# Nanobody edits against a prophage protein

Target, a prophage protein: MRQVPFEVLMHAENALSESEGAYEVLSMWLDSIPESEEFHGEACKVSAIMSLLHKSIGELVKAREAYSEKRA

Starting nanobody (VHH), numbered sequentially along the chain: QVQLVESGGGLVQAGGSLRLSCAASGFTISNKAVGWYRQAPGKQRELVAAIIKLNFTMYADFVEGRFTISRGNAKNTVYLQMNSLSVEDTAVYYCATSSRSSSILRPDYWGQGTQVTVSS

Computed backbone of the complex, before any changes:
């Protein structure tokens, strides 16, 4: 029996799919924010969240790749 | 019409530095999401760094601290400063952008690439 069950990969795949979806929704939100002084703070917050979420997506990709390499 | 042209690649010794440029034409890069990707032989293309609206930056885990992405709006160009290079950084480097969004997850315009070769 392996240390890392297959369902761990399935959960990682689901999390990755949902996180990428959230990122795309945030990008649509950012696209809708006017480029003006009044809305600059909102645009900064959305951009910061997108940056953090992108890092999390990268970690999930690495987890998926590490699992696949171990099973090869 | 939309075109991205990479430059600045070449041969460099391990520990060295290179600065890549991605010059854009046919659109204004100032508020576009632009990413640098790389592809080593036999491997899948992977994100290296991205810069999005308001110059927020994103970096692949393997890159943090060594590379810096930046934007030169006056020259309509995005840069990748690469320091402390190692043999594992050897790849063709591409810049890319998305035509319709602030997202860089699935870009639809790509440059032709510039080769970076790091020797020990």
């Amino acid at each position: 029996m392996r240390q890392v069950p297959f369902e761990v990969l399935m959960h990682a795949e689901n999390a990755l799919s949902e996180s990428e979806g959230a990122y795309e929704v945030l990008s649509m939100w950012l696209d809708s924010i006017p480029e003006s002084e009044e809305f600059h703070g909102e645009a900064c917050k959305v951009s910061a969240i997108m940056s953090l979420l992108h890092k999390s997506i990268g970690e999930l990709v690495k987890a998926r790749e590490a699992y696949s390499e171990k099973r090869a | 019409q939309v075109q991205l042209v990479e430059s600045g690649g070449g041969l460099v010794q391990a520990g060295g530095s290179l600065r890549l440029s991605c010059a854009a034409s046919g659109f204004t890069i100032s508020n576009k999401a632009v990413g640098w990707y790389r592809q080593a032989p036999g491997k899948q293309r992977e994100l290296v760094a991205a810069i999005i609206k308001l110059n927020f930056t994103m970096y692949a885990d393997f890159v943090e601290g060594r590379f810096t992405i930046s934007r030169g709006n006056a020259k309509n160009t995005v840069y990748l400063q690469m320091n402390s290079l190692s043999v594992e950084d050897t790849a063709v480097y591409y810049c890319a952008t998305s035509s319709r969004s602030s997202s860089i997850l699935r870009p639809d315009y790509w440059g032709q690439g510039t080769q970076v070769t790091v020797s020990s």

The structures here are computed rather than measured, so read every effect on binding as a prediction.

## The CDR2 and CDR3 loops

What does p.Ser103Tyr do in the nanobody's CDR3? Predicted binding is reduced relative to the parent, the best design so far, which here is the starting sequence. A small hydroxyl side chain becomes a bulky aromatic one, but neither design has a reliable pose from which to read contacts.

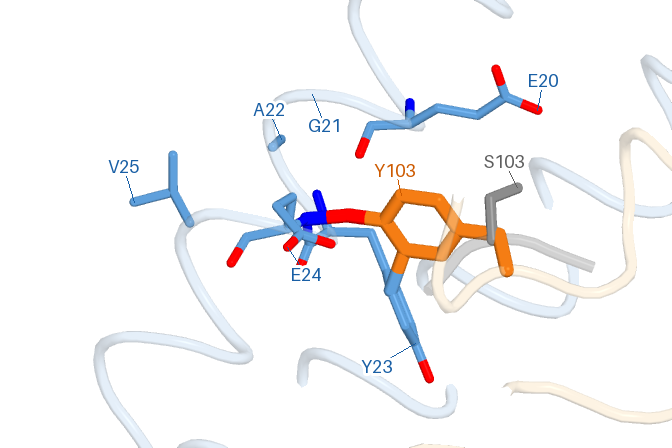
The p.Ser103Tyr edit near target Glu20, Tyr23 and Glu24, with the parent laid onto the variant's pose (old side chain gray, new orange, target residues blue). These views use one predicted model apiece and draw its polar contacts as dashes; the text goes by what most predictions agree on, which may be fewer bonds.

How does p.Phe56Glu fare in CDR2? It scores below the parent. Trading a hydrophobic ring for a carboxylate may remove useful packing surface, though the placement is too uncertain to say.

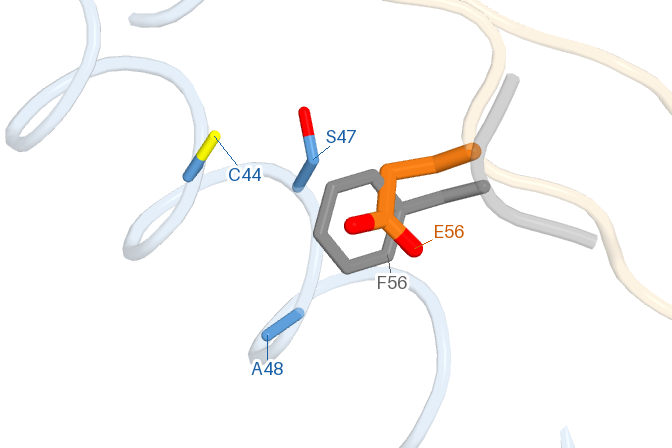
The p.Phe56Glu edit beside target Cys44, Ser47 and Ala48.

What happens when p.Lys53Glu in CDR2 accompanies p.Ser102Lys in CDR3? Computed binding goes down. One edit reverses a charge and the other adds a positive one. Their effects cannot be separated, and no dependable pose emerges.

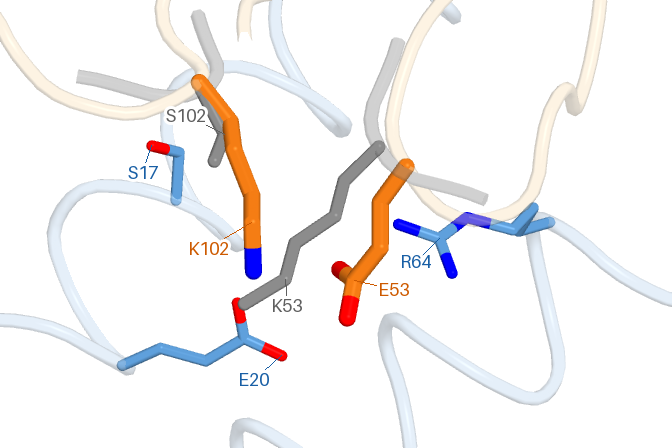
The p.Lys53Glu and p.Ser102Lys edits with target Ser17, Glu20 and Arg64, the parent laid onto the variant's pose.

What is the effect of p.Ser103Thr? The variant is a poorer predicted binder. Threonine keeps the hydroxyl and adds a methyl branch, but there are no trustworthy contacts to explain the loss.

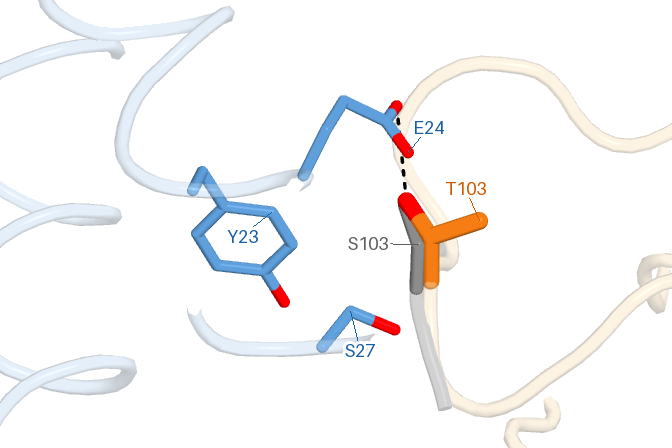
The p.Ser103Thr edit near target Tyr23, Glu24 and Ser27.

How does an acid in CDR3, p.Ser102Asp, compare with the parent? It scores below it. Aspartate is costly to bury without a partner, although the unsettled pose leaves its surroundings unknown.

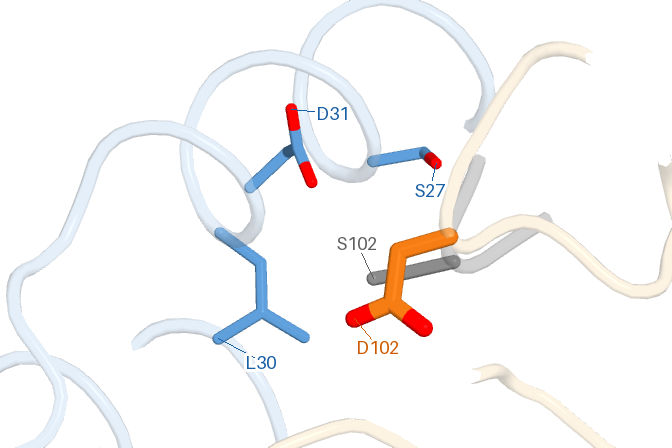
The p.Ser102Asp edit near target Ser27, Leu30 and Asp31.

What about a base at the same position, p.Ser102Arg? Predicted binding is reduced, again without a reliable pose. Since both charges lose to serine, this position may prefer a small, neutral residue. The starting sequence remains the parent.

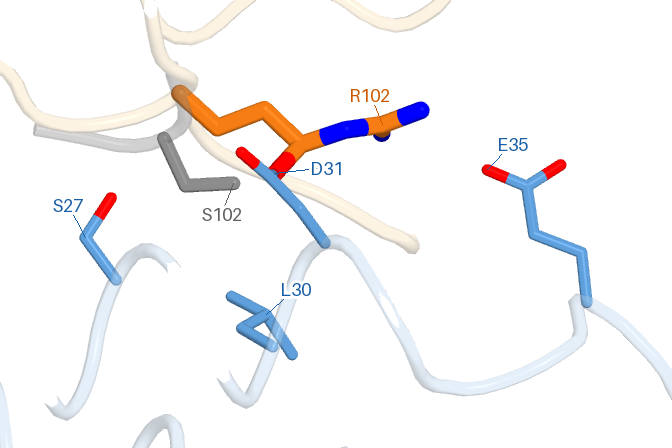
The p.Ser102Arg edit with target Ser27, Leu30, Asp31 and Glu35.

## Binder positions 53 and 54, alongside CDR3

What follows from pairing p.Lys53Phe with p.Leu54Val in CDR2? Computed binding falls. A flexible cation becomes an aromatic ring while its hydrophobic neighbour shortens. Neither design is placed firmly enough to show why this hurts.

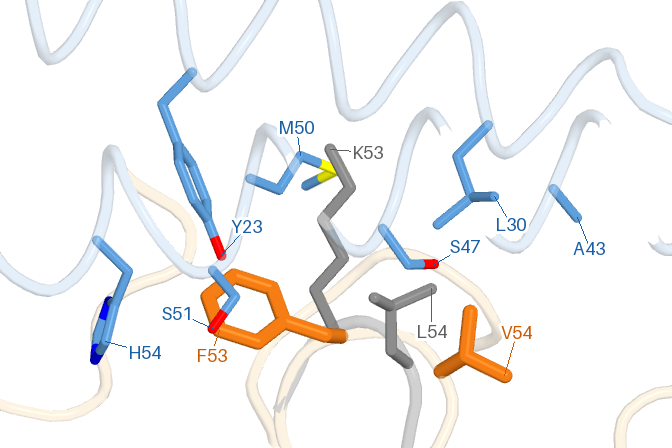
The p.Lys53Phe and p.Leu54Val edits with target Leu30, Ala43, Ser47 and Met50, the parent laid onto the variant's pose.

What does p.Lys53Arg do? Predicted binding is improved, and this variant becomes the parent. The nanobody now has a well-defined pose, in which Arg53 hydrogen-bonds to the backbone of target Leu30, Ile33 and Pro34 and rests against Leu30.

Here a target helix gives way to a loop, an arrangement that often leaves backbone carbonyls available. Both side chains are positive, so the gain probably comes from arginine's broad guanidinium group, which can bridge carbonyls more readily than lysine's amine.

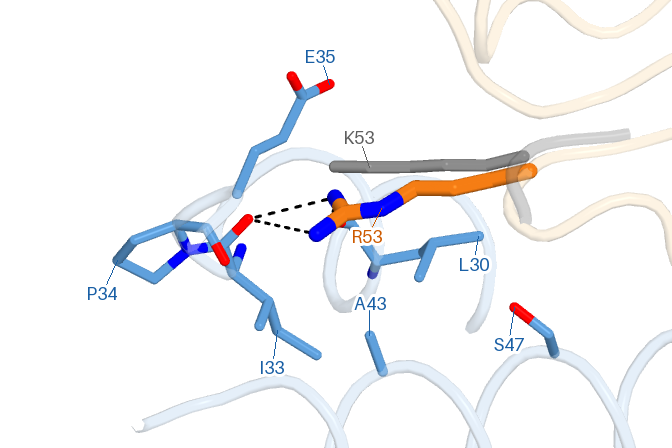
The p.Lys53Arg edit beside target Leu30, Ile33 and Pro34.

How do p.Ser103Arg and p.Arg106Thr fare together in CDR3? The variant scores below the parent and is set aside. In the parent, Ser103 lies against target Tyr23 and hydrogen-bonds to Glu24, while binder Arg106 has no consistent partner. The variant's pose is uncertain. Arginine may be too large for the serine's place, but either edit could be responsible.

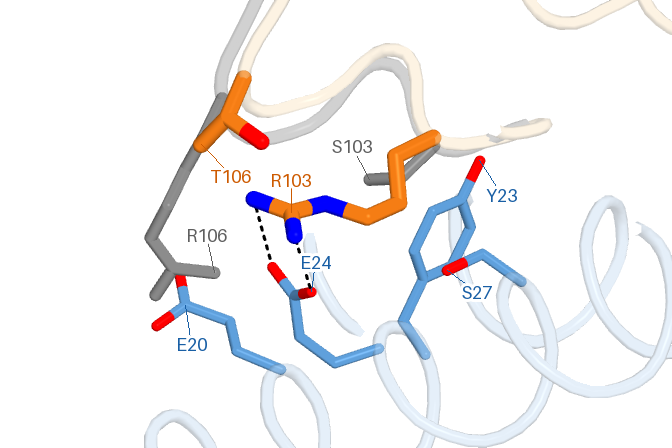
The p.Ser103Arg and p.Arg106Thr edits near target Glu20, Tyr23, Glu24 and Ser27.

What comes of p.Leu54Met in CDR2 with p.Arg100Ser in CDR3? Computed binding goes up sharply, and both edits are carried forward. Leu54 sits against target His40, Ala43 and Cys44, whereas Met54 keeps Ala43 and reaches the target's loop at Ile33 and Glu35. Binder position 100 only grazes target Asp31, before and after.

Elsewhere, binder Phe56 gains contact with target His40 and Ala43, and Arg53 shifts its packing from target Leu30 to Asp31. Binder Asn31 loses a hydrogen bond to target Glu35, and binder Ile52 leaves target Ser47. Flexible methionine may let CDR2 settle more snugly, but neither edit is tested alone.

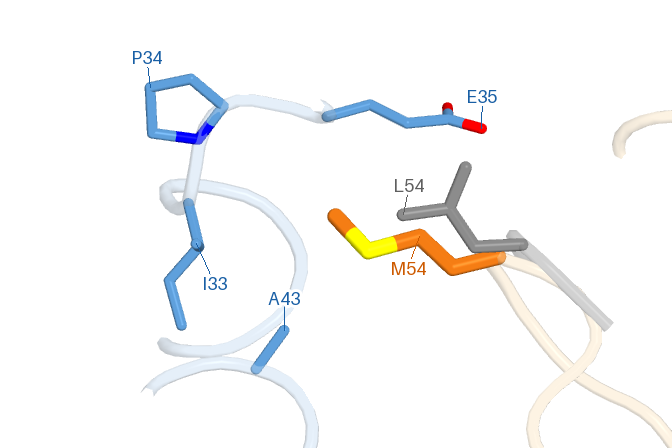
The p.Leu54Met edit with target Ile33, Pro34, Glu35 and Ala43, the parent laid onto the variant's pose.

Where does a variant with p.Arg53Leu and the CDR3 edit p.Leu105His stand? Far below the parent, with no dependable pose. Leucine cannot reproduce Arg53's hydrogen bonds to the backbone of target Leu30 and Ile33. The parent's Leu105 nestles among target Glu20, Tyr23, Glu24 and Ile57, where a more polar histidine may fit poorly. Either loss could matter.

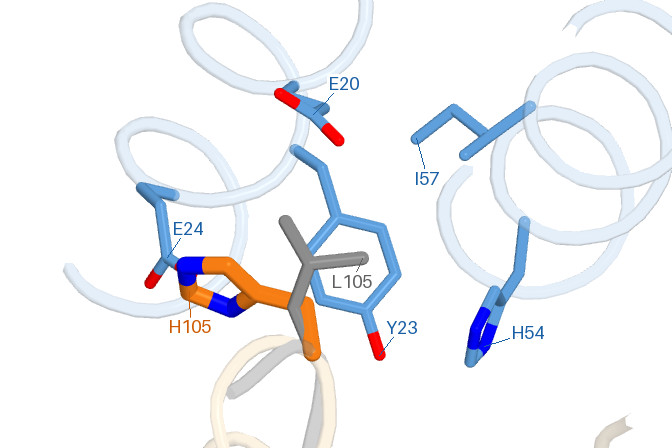
The p.Leu105His edit among target Glu20, Tyr23, Glu24 and Ile57, the variant laid onto the parent's pose.

What do p.Ser99Asn and p.Pro107Leu do in CDR3? They give a better predicted binder, which becomes the parent. Neither position touches the target consistently, before or after. However, binder Ile104 gains a backbone hydrogen bond to target Tyr23 and contact with His54. Binder Leu47 leaves that histidine, and Arg106 loses a salt bridge to target Glu20.

The benefit therefore looks indirect. Removing proline's backbone constraint or introducing asparagine's amide could reshape the loop.

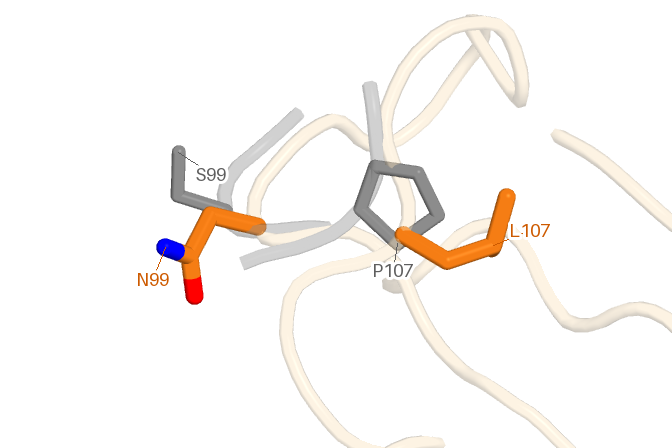
The p.Ser99Asn and p.Pro107Leu edits, with no target residue near enough to draw.

How does p.Arg53Phe perform alongside p.Ile104Leu in CDR3? Predicted binding is greatly reduced, so the parent stays. Phe53 leans on target Leu30 and Ala43, giving up arginine's backbone hydrogen bonds and its contact with Asp31. Leu104 preserves isoleucine's interactions with target Tyr23 and His54, although binder Ser102 loses packing against target Ser27, as does Leu105 against target Ile57. The missing arginine is the likelier cause, but the pair does not isolate it.

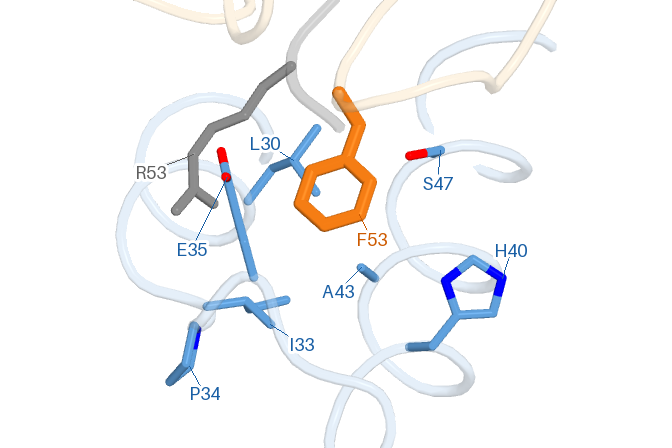
The p.Arg53Phe edit near target Leu30, Ile33 and Ala43.

## The binder's CDR3 serines and Phe56

What happens with p.Ser102Gly plus p.Ser103Thr? Computed binding drops steeply, and the pose becomes uncertain. In the parent, Ser102 fits against target Ser27 and Leu30 and hydrogen-bonds to Asp31, while Ser103 hydrogen-bonds to target Glu24. Glycine removes a hydroxyl and loosens the backbone, and threonine's branch may crowd the target helix.

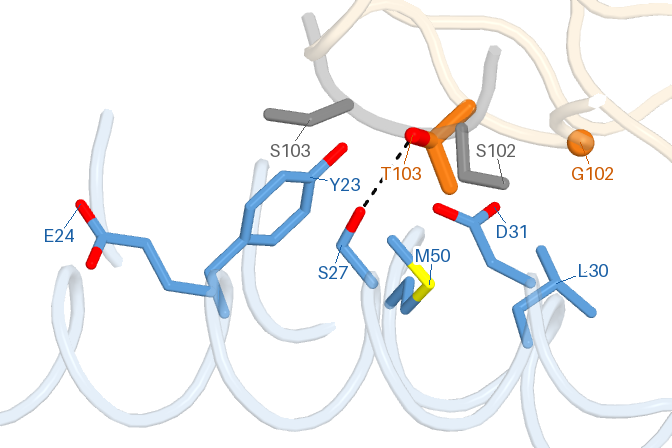
The p.Ser102Gly and p.Ser103Thr edits along target Glu24, Ser27, Leu30 and Asp31.

How does p.Phe56Met combine with p.Ser102Leu? The result is a much poorer predicted binder that cannot be placed reliably. The parent's Phe56 covers target His40, Ala43, Cys44 and Ser47, a helical patch that may suit a flat ring better than a flexible chain. Leucine at 102 adds bulk and lacks the hydroxyl that bonds to target Asp31. Each edit's share is unknown.

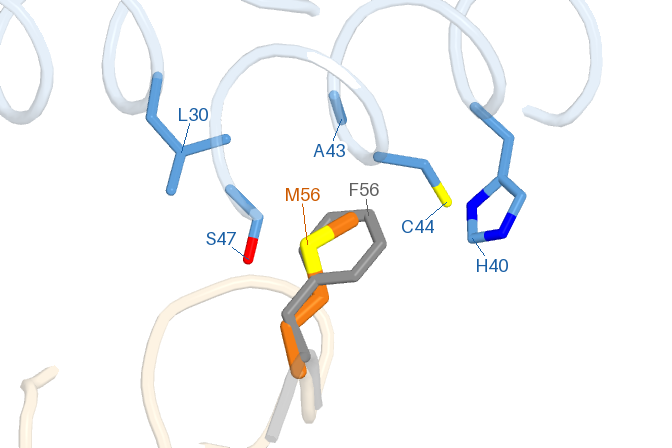
The p.Phe56Met edit beside target His40, Ala43, Cys44 and Ser47.

What does p.Ser103Gly do alone? It scores far below the parent. The hydrogen bond to target Glu24 disappears, and Gly103 merely brushes target Tyr23 and Ser27. Renewed contact between binder Leu47 and target His54 does not compensate. This single edit shows that Ser103 matters to the prediction, probably through its hydroxyl and perhaps by keeping the loop less flexible.

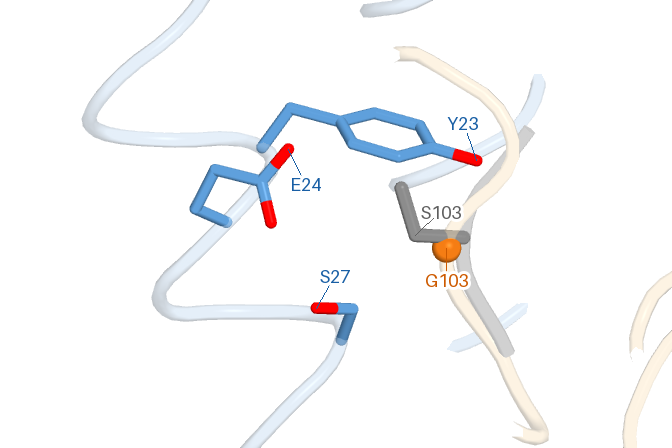
The p.Ser103Gly edit near target Tyr23, Glu24 and Ser27.

What results from p.Phe56Leu with p.Ser103Asp? Predicted binding is reduced, and neither edit is kept. Leu56 retains the ring's target partners and adds Leu30, but Asp103 replaces the hydrogen bond to target Glu24 with a nearby like charge. Binder Leu105 also loses contact with that glutamate. Repulsion plausibly outweighs the gains, which include binder Leu47 touching target His54 and a backbone hydrogen bond between Ser102 and target Tyr23, though losing the ring may also contribute.

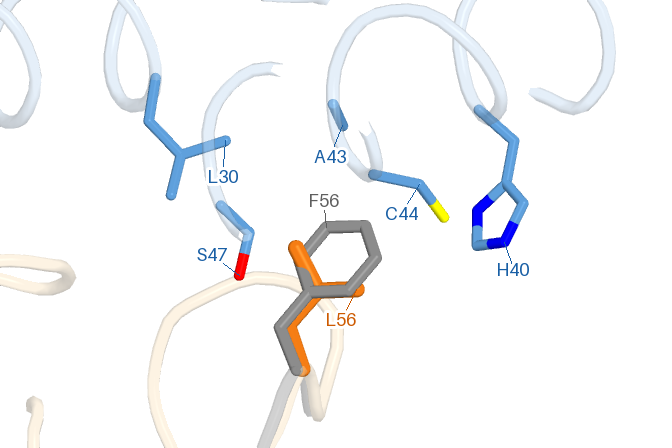
The p.Phe56Leu edit with target Leu30, His40, Ala43, Cys44 and Ser47.

## The whole interface

The best design carries p.Lys53Arg, p.Leu54Met, p.Ser99Asn, p.Arg100Ser and p.Pro107Leu. Its predicted binding is greatly improved over the start, and its modelled interface is well defined.

Its sequence is: QVQLVESGGGLVQAGGSLRLSCAASGFTISNKAVGWYRQAPGKQRELVAAIIRMNFTMYADFVEGRFTISRGNAKNTVYLQMNSLSVEDTAVYYCATSNSSSSILRLDYWGQGTQVTVSS

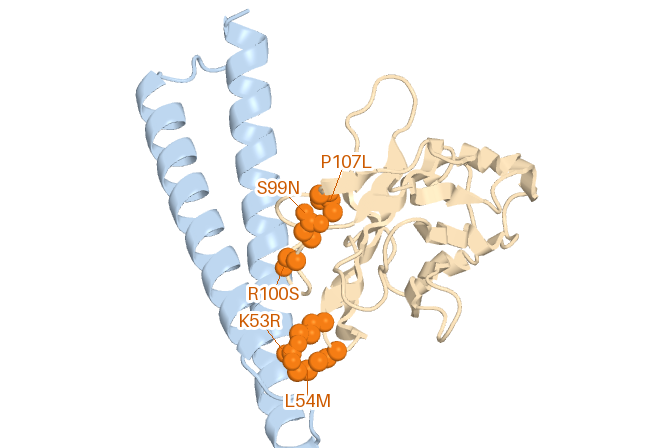
The final complex, with the target pale blue, the binder pale orange and side chains that differ from the start as orange spheres.

In CDR2, the predictions favor arginine at 53 to donate hydrogen bonds to the backbone of target Leu30 and Ile33. They also favor hydrophobic neighbours: Met54 against target Ile33, Glu35 and Ala43, and Phe56 across the target helix from His40 to Ser47. Binder Met58 touches target Ser51, and framework Asp61 forms a salt bridge with target Lys55, though no variant tests either position.

In CDR3, the predictions favor small hydroxyl side chains facing the target's acids, with Ser101 and Ser102 bonding to Asp31 and Ser103 to Glu24. Aliphatic Ile104 and Leu105 supply packing around target Tyr23, His54 and Ile57, and Arg106 pairs with target Glu24. Binder positions 99 and 107 may help by shaping the loop.

The predictions argue against replacing Arg53 with a hydrophobic residue, putting an acid at 56, or giving Ser102 or Ser103 extra bulk, a charge or glycine's flexibility. These cautions are firmest where an edit is tested alone.